# Variants of a minibinder against ribosomal protein uS15

The target was small ribosomal subunit protein uS15 from Bacteroidota.

Target sequence: MYLNQKGKEELFTKHGKNAKDTGSAEGQIALFTARINHLTEHLKKNRKDYNTERSLVKLVGKRRSLLDYLTKKDVLRYRAIVKELGLRK

Starting binder sequence: SEEEDEEEIDELLSKLSPEGARAVLRKVEEMERSGELQEDFSNLGVSDPEDLDRAQDALRYIRILRLAQVYGVEDFFRRALRHIRRAVRRLEQ

This is the structural model for those sequences.
């Protein structure tokens, strides 16, 4: 998924359930997932692009931190976003 | 798709000698056991420089698949490992 300004707003609106609890956690997980998927497809074709690989590693780590946060805060929200984005099978 | 990823793995492995394919398998098994991403593929014990380069390329692809599998998607990596084991066994026959 390509992330222009409208695409970013759509992700935050769709996954934000609570303005105070900030749909930003789910929204950020969705944003990182879209970016991770894009970089992954690039790297499958450009395996020596080490700068892009370094970016992918950082994004995966950031998403993992947010998912760990949700696991501690509200396991039902964690399960919902993981299922919605297809992050676990 | 997983089928497309398996086909690419088959293609990458097909370019290796049995020595190179076994080195790839050992490193992938190490990734699975440790649970950590392996970044250094310089010491694979492969004597032919071109075979070493191809083994490293295969490992880069497999590492990207592991990175791209969402944190906690262990079953996909185990499926890939089983696939690689079968492919290496076929090459040795």
């Amino acid at each position: 998924m390509y992330l222009n300004q409208k695409g970013k707003e759509e992700l935050f609106t769709k996954h934000g359930k609570n303005a105070k609890d900030t749909g930003s956690a789910e929204g950020q997980i969705a944003l990182f997932t879209a970016r991770i998927n894009h970089l992954t497809e690039h790297l499958k074709k450009n395996r020596k692009d080490y700068n892009t690989e370094r970016s992918l590693v950082k994004l995966v780590g950031k998403r993992r931190s947010l998912l760990d946060y949700l696991t501690k805060k509200d396991v039902l929200r964690y399960r919902a976003i993981v299922k919605e984005l297809g992050l676990r099978k | 798709s997983e089928e497309e990823d398996e086909e690419e793995i088959d293609e990458l492995l097909s370019k290796l000698s049995p020595e190179g394919a076994r080195a790839v398998l050992r490193k992938v098994e190490e990734m699975e056991r440790s649970g950590e991403l392996q970044e250094d593929f310089s010491n694979l014990g492969v004597s032919d420089p071109e075979d070493l380069d191809r083994a490293q390329d295969a490992l880069r692809y497999i590492r990207i698949l592991r990175l791209a599998q969402v944190y906690g998607v262990e079953d996909f990596f185990r499926r890939a490992l089983r696939h690689i084991r079968r492919a290496v066994r076929r090459l040795e026959q």

All structures and all effects on binding described here were computed, and none was measured.

## Trial 1. Ile64→Leu

Ile64→Leu, in helix 3 of the binder, left predicted binding about the same as for the starting sequence. The isoleucine lay against Leu43 and Arg47 of the target, whereas the leucine kept Leu43 and exchanged Arg47 for Lys44. Elsewhere, binder Leu37 reached target Val60 and binder Ala68 lost target Thr40. Moving the branch point of the side chain appeared to redistribute the packing without improving it, and the starting design remained the parent sequence.

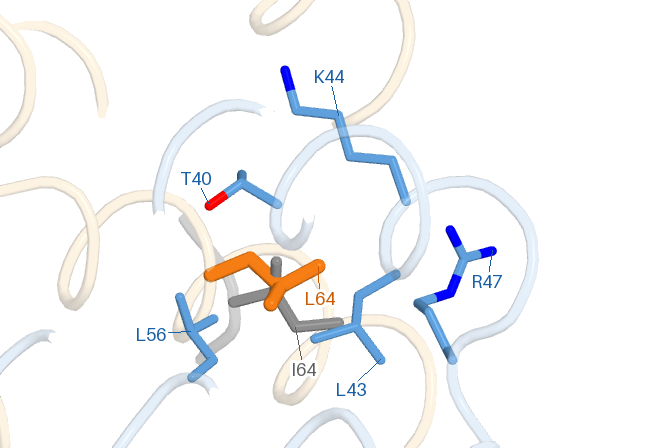
Ile64→Leu near target Leu43, Lys44 and Arg47, with the old side chain in gray, the new one in orange and target residues in blue. Only one of the repeated predictions is pictured each time, with dashes for its possible hydrogen bonds; the discussion ignores those that don't recur across predictions.

## Trial 2. Tyr61→Asp

The helix 3 edit Tyr61→Asp was computed to be strongly unfavorable. The tyrosine had rested against target Lys44 and Arg47, and with aspartate the binder could not be placed reliably. An acid might seem a natural partner for two basic residues, but lysine and arginine also have long aliphatic stems. These probably favored the broad face of a ring, which a short carboxylate side chain could not replace.

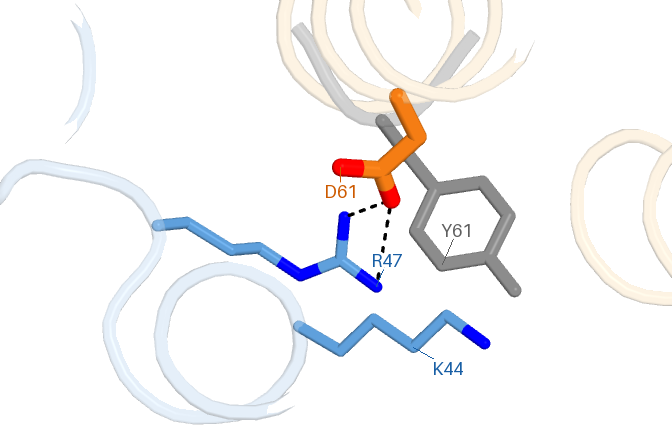
Tyr61→Asp beside target Lys44 and Arg47.

## Trial 3. Glu39→Pro

With Glu39→Pro, in the loop between binder helices 2 and 3, predicted binding was stronger. Neither residue made a lasting contact with the target, but three contacts appeared elsewhere: binder Gln38, Arg60 and Leu67 met target Val57, Lys48 and Glu53, respectively. Proline restricts the backbone and may have held the loop in a shape that presented the neighboring Gln38 to the target. This variant became the parent sequence.

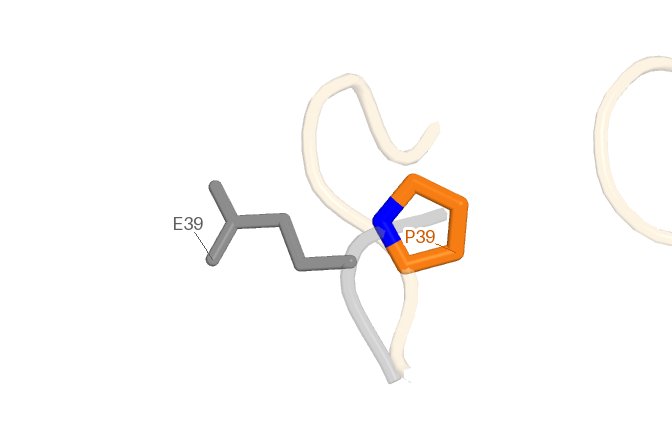
Glu39→Pro, with no target residue near enough to be drawn.

## Trial 4. Gln38→Asp

Gln38→Asp, in the same loop, was far inferior to the parent sequence by the score. Glutamine had lain against target Val57, which the aspartate only grazed. Binder Arg60 also lost its contacts with target Arg47 and Lys48, although binder Glu8 gained a salt bridge to Arg47. A shorter, charged side chain was probably a poor cover for the nonpolar valine, and the disturbance seemed to extend to helix 3.

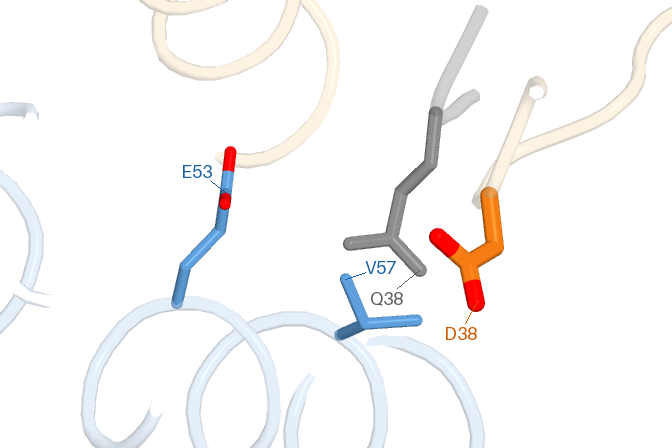
Gln38→Asp with target Glu53 and Val57.

## Trial 5. Glu11→Arg

The charge reversal Glu11→Arg in helix 1 was computed to be roughly neutral. The glutamate had no persistent partner on the target, and the arginine brought a positive charge close to target Arg47. Any repulsion was apparently small, perhaps because a flexible side chain at the edge of an interface can stay solvated. The edit was not retained.

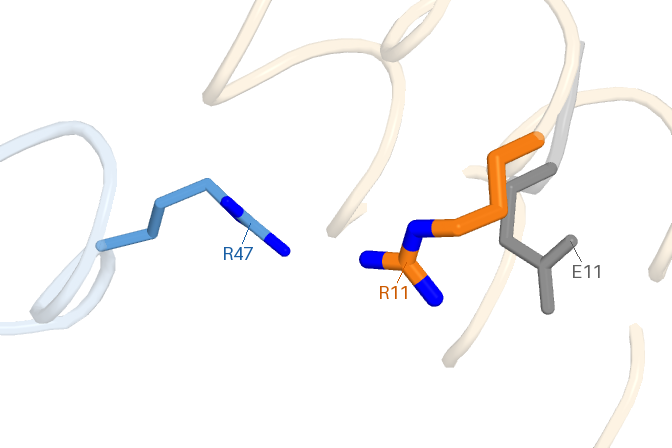
Glu11→Arg and target Arg47.

## Trial 6. Tyr61→Gln

Predicted binding was much weaker after Tyr61→Gln. In place of a complex with the ring set against target Lys44 and Arg47, the prediction gave no dependable binding arrangement. Because glutamine is uncharged, the earlier result with aspartate could hardly be attributed to charge alone. Loss of the aromatic surface was the likelier common cause.

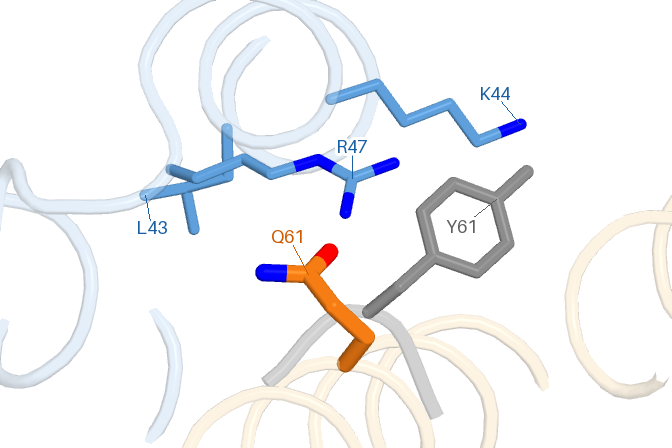
Tyr61→Gln next to target Leu43, Lys44 and Arg47.

## Trial 7. Tyr61→Ala

Tyr61→Ala was also markedly inferior by the score. The methyl group lost target Lys44 and only brushed Arg47, and a new salt bridge from binder Glu8 to Arg47 did not compensate. Acidic, neutral polar and small nonpolar replacements had thus all carried a large predicted cost, suggesting that this site needed the size and flat face of tyrosine.

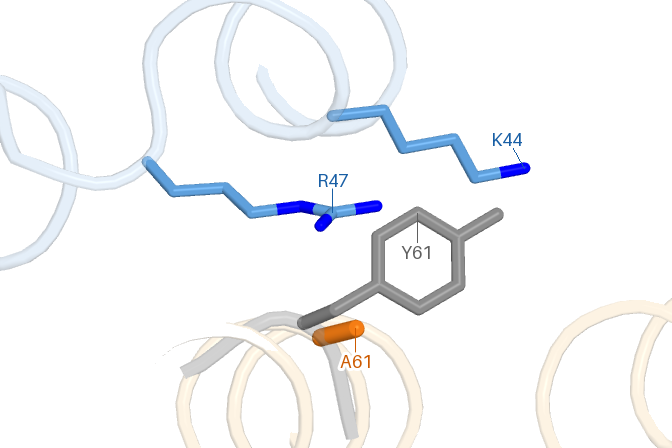
Tyr61→Ala with target Lys44 and Arg47.

## Trial 8. Asp57→Glu

Asp57→Glu, which lengthened a helix 3 side chain by one methylene, was computed to be highly unfavorable. Both acids formed a salt bridge with target Arg47, but the surroundings changed. Binder Arg60 left Arg47 and met target Tyr50, while binder Glu8 paired with Arg47. The longer acid may have distorted the arrangement around this target arginine, so that conserving the charge was not enough.

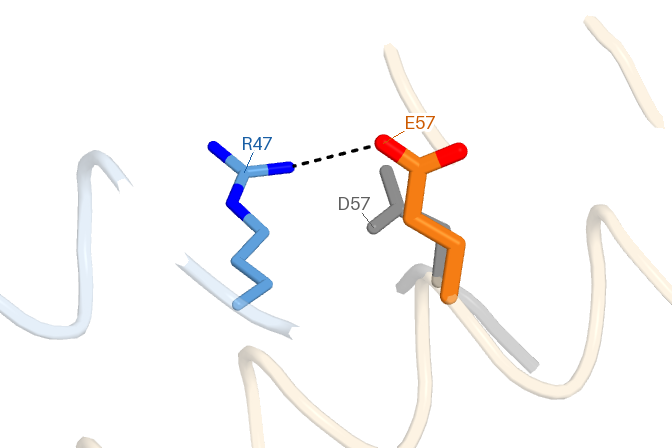
Asp57→Glu beside target Arg47.

## Trial 9. Arg60→Lys

Arg60→Lys in helix 3 weakened predicted binding. The arginine had lain along target Arg47 and Lys48, despite the like charge of the nearby Lys48. The lysine kept Arg47 and formed a hydrogen bond to target Tyr50, but no longer touched Lys48. The wide, flat guanidinium group plausibly supplied packing worth more than the new hydrogen bond and the relief of repulsion.

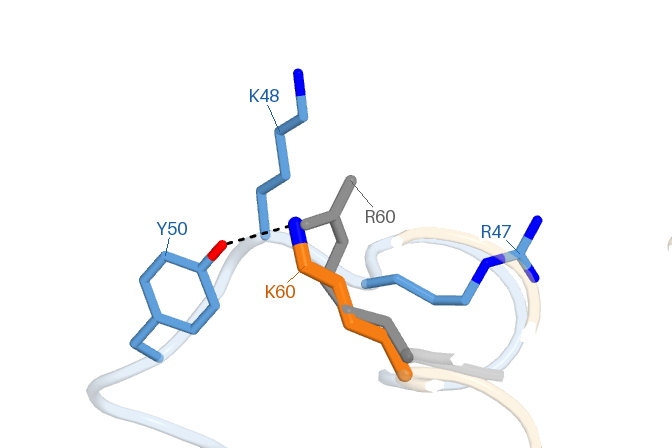
Arg60→Lys among target Arg47, Lys48 and Tyr50.

## Trial 10. Ile64→Leu

Ile64→Leu, now made in the parent sequence containing Pro39, was inferior by the score. Leucine again kept target Leu43 and gave up Arg47 for Lys44, this time also touching Thr40. Two contacts that had arrived with Pro39 disappeared, those of binder Arg60 with target Lys48 and of binder Leu67 with target Glu53. This may explain why the same edit had been neutral in the starting design, which had neither contact to lose.

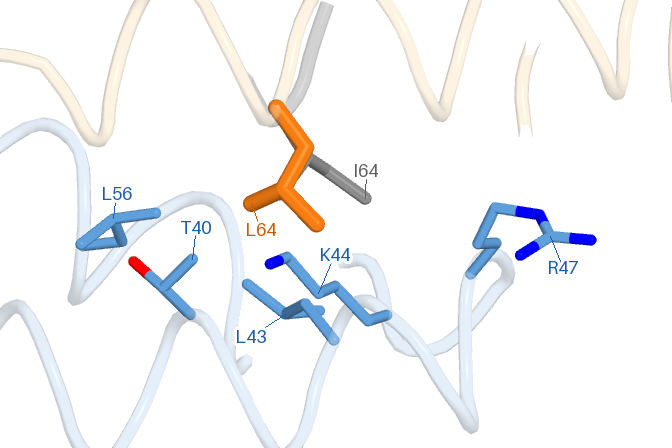
Ile64→Leu with target Thr40, Leu43, Lys44, Arg47 and Leu56.

## Trial 11. Glu32→Arg

The helix 2 edit Glu32→Arg was computed to be favorable. Neither side chain engaged the target consistently. Elsewhere, binder Asp75 gained a salt bridge to Lys89, the last residue of the target, and binder Ala68 lost its contact with target Thr40. The effect was presumably indirect, and the contacts did not establish its cause. Arg32 joined Pro39 in the parent sequence.

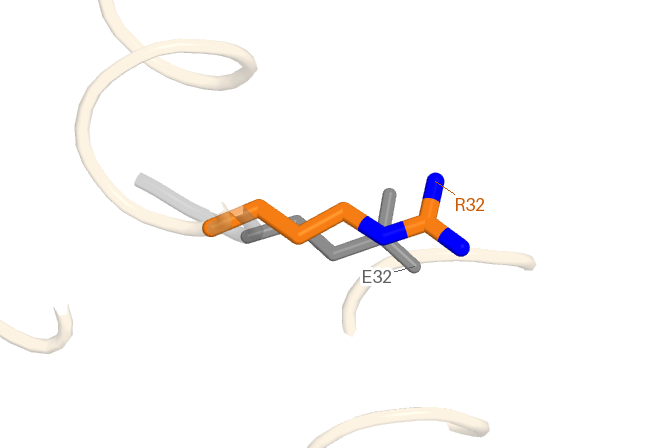
Glu32→Arg, at a position too far from the target for any of its residues to be drawn.

## Trial 12. Tyr71→Trp

Tyr71→Trp, in the loop after helix 3, was superior to the parent sequence by the score. Tyrosine had contacted target Arg64, Tyr78 and Arg88, whereas tryptophan made only glancing contact with Arg88. Binder Glu2 gained a salt bridge to Arg88, and binder Ala68 settled against target Thr40 and Leu56. Binder Leu67, Val70 and Asp75 lost their respective contacts with target Leu56, Leu87 and Lys89.

Since the larger ring itself touched less of the target, the benefit may have come from a shift in pose that seated Ala68 more closely. Trp71 was carried forward.

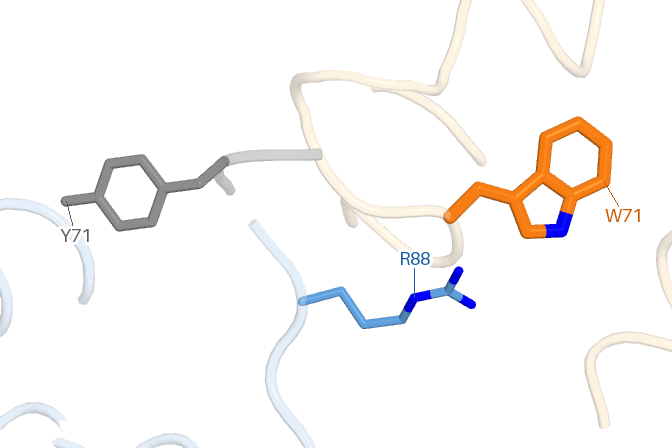
Tyr71→Trp near target Arg88, with the previous binder superimposed on the new pose.

## Trial 13. Leu12→Pro

Leu12→Pro in helix 1 made predicted binding far weaker. The leucine had only skimmed target Arg47, and the proline had no stable target contact. Farther away, binder Ala68 lost target Leu56, binder Gln69 lost target Val60, and the backbone hydrogen bond between binder Val73 and target Lys89 was broken. New contacts from binder Glu8, Leu67 and Trp71 did not offset the change. Proline lacks the amide hydrogen needed within a helix, so it probably disturbed helix 1 and the fold supporting the interface.

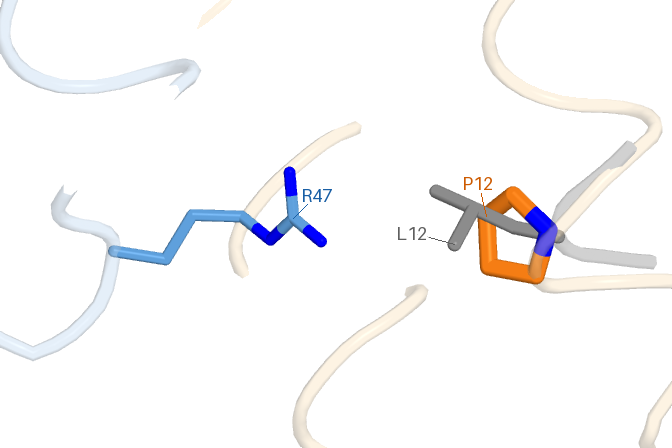
Leu12→Pro and target Arg47.

## Trial 14. Glu74→Tyr

Glu74→Tyr in helix 4 was about level with the parent sequence by the score. Both residues lay against target Lys89 and formed a main-chain hydrogen bond with it, and binder Gln38 gained a hydrogen bond to target Glu53. A bond between two backbones depends little on the side chain, which likely explained the tolerance. Glu74 was kept.

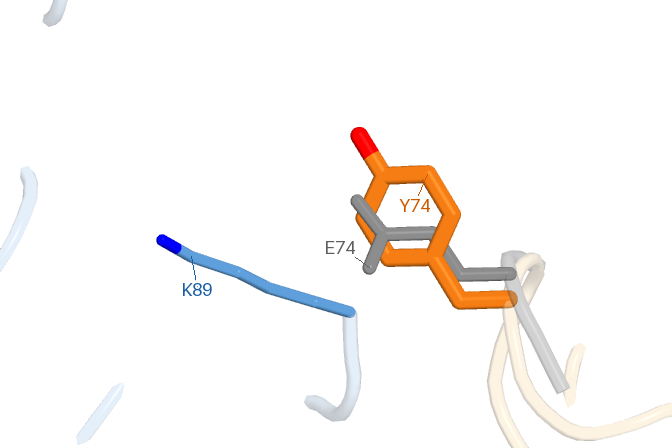
Glu74→Tyr beside target Lys89.

## Trial 15. Asp5→Pro

Predicted binding was essentially unchanged by Asp5→Pro, early in helix 1. The aspartate had formed a salt bridge with target Lys44, which the proline scarcely reached, so this peripheral ion pair seemed to contribute little. Proline is generally easier to accommodate near the start of a helix than in its middle, consistent with the contrast to position 12. The parent sequence stayed as it was.

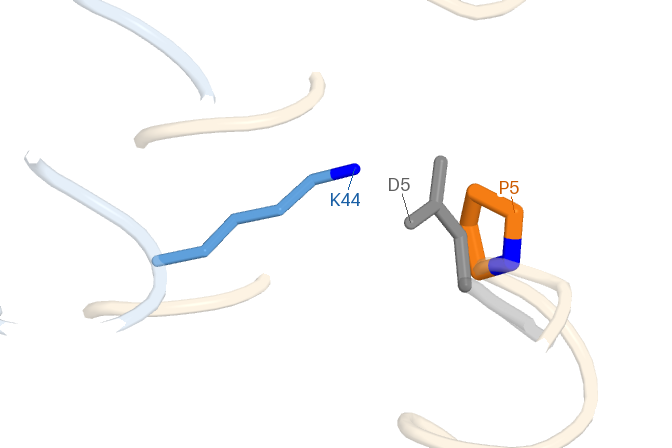
Asp5→Pro with target Lys44.

## Trial 16. Gln69→Arg

Gln69→Arg, just beyond helix 3, was computed to be unfavorable. Glutamine had rested on target Val60, whereas arginine found no steady partner. Binder Ala68 lost target Leu56, and binder Val73 and Glu74 both lost their backbone hydrogen bonds to target Lys89, although binder Leu67 and Trp71 gained packing on target Leu56 and Arg88, respectively. Repulsion from the nearby target Arg63, Arg64 and Arg88 may have displaced this part of the binder.

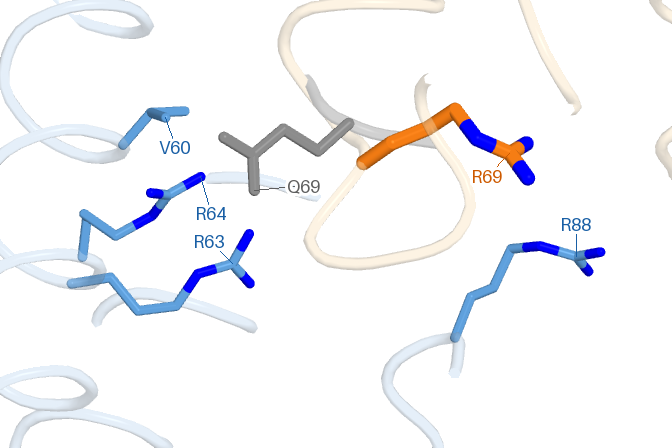
Gln69→Arg near target Val60, Arg63, Arg64 and Arg88.

## Trial 17. Ala68→Tyr

By the score, Ala68→Tyr at the end of helix 3 was greatly inferior. Alanine had fitted against target Thr40 and Leu56, and tyrosine retained only Thr40. Binder Gln69 lost target Val60 and both backbone hydrogen bonds to target Lys89 were broken, while binder Leu67 and Trp71 gained the same contacts as in trial 16. The ring was probably too large for a site where the two helices approached closely, and it may have pushed the following loop out of position.

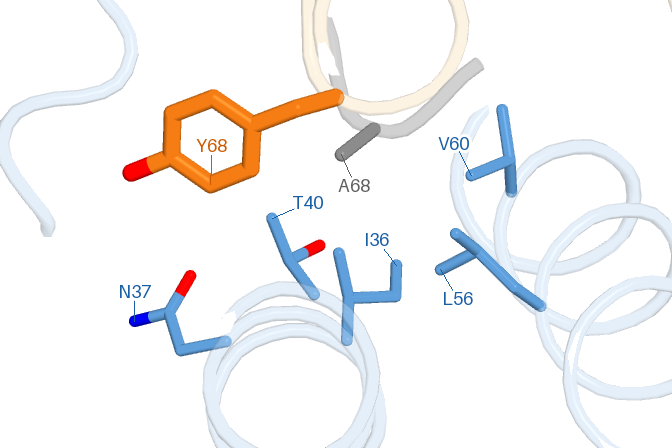
Ala68→Tyr among target Ile36, Asn37, Thr40, Leu56 and Val60.

## Final design

The best design was that of trial 12, which carried Glu32→Arg, Glu39→Pro and Tyr71→Trp. Its predicted binding was much stronger than that of the starting design, and its interface was modelled with confidence.

Final binder sequence: SEEEDEEEIDELLSKLSPEGARAVLRKVEEMRRSGELQPDFSNLGVSDPEDLDRAQDALRYIRILRLAQVWGVEDFFRRALRHIRRAVRRLEQ

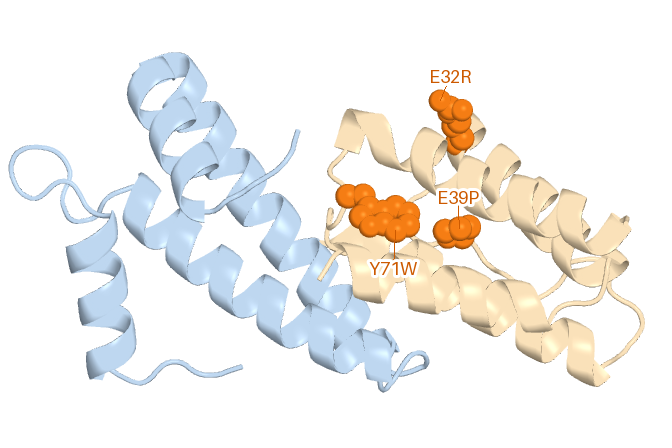
The final complex, with the target in pale blue, the binder in pale orange and the side chains that differ from the start as orange spheres.

## What the predictions favored

Binder helix 3 carried most of the interface, with several side chains gathered around target Arg47. There the predictions favored a short acid at position 57, arginine over lysine at 60 and the aromatic ring of tyrosine at 61. Isoleucine at 64 matched or surpassed leucine, depending on the background. Alanine at 68 suited the close approach to target Thr40 and Leu56. Binder Arg63 paired with target Glu53, and binder Leu67 covered target Glu53 and Val57, although neither position was varied.

On either side of this helix, glutamines at binder positions 38 and 69 lay near target Val57 and Val60 and were preferred to the charged replacements tried. The backbone of binder positions 73 and 74 held target Lys89. The favored Arg32, Pro39 and Trp71 made little or no direct contact and probably acted through the shape or placement of the binder, while positions 5, 11 and 74 each tolerated a very different side chain.

The predictions argued against removing the ring at 61, lengthening the acid at 57, adding bulk at 68, placing aspartate at 38 or arginine at 69, and putting proline in the interior of helix 1. Although this face of the target was rich in basic residues, close fit appeared to matter more for predicted binding than added negative charge.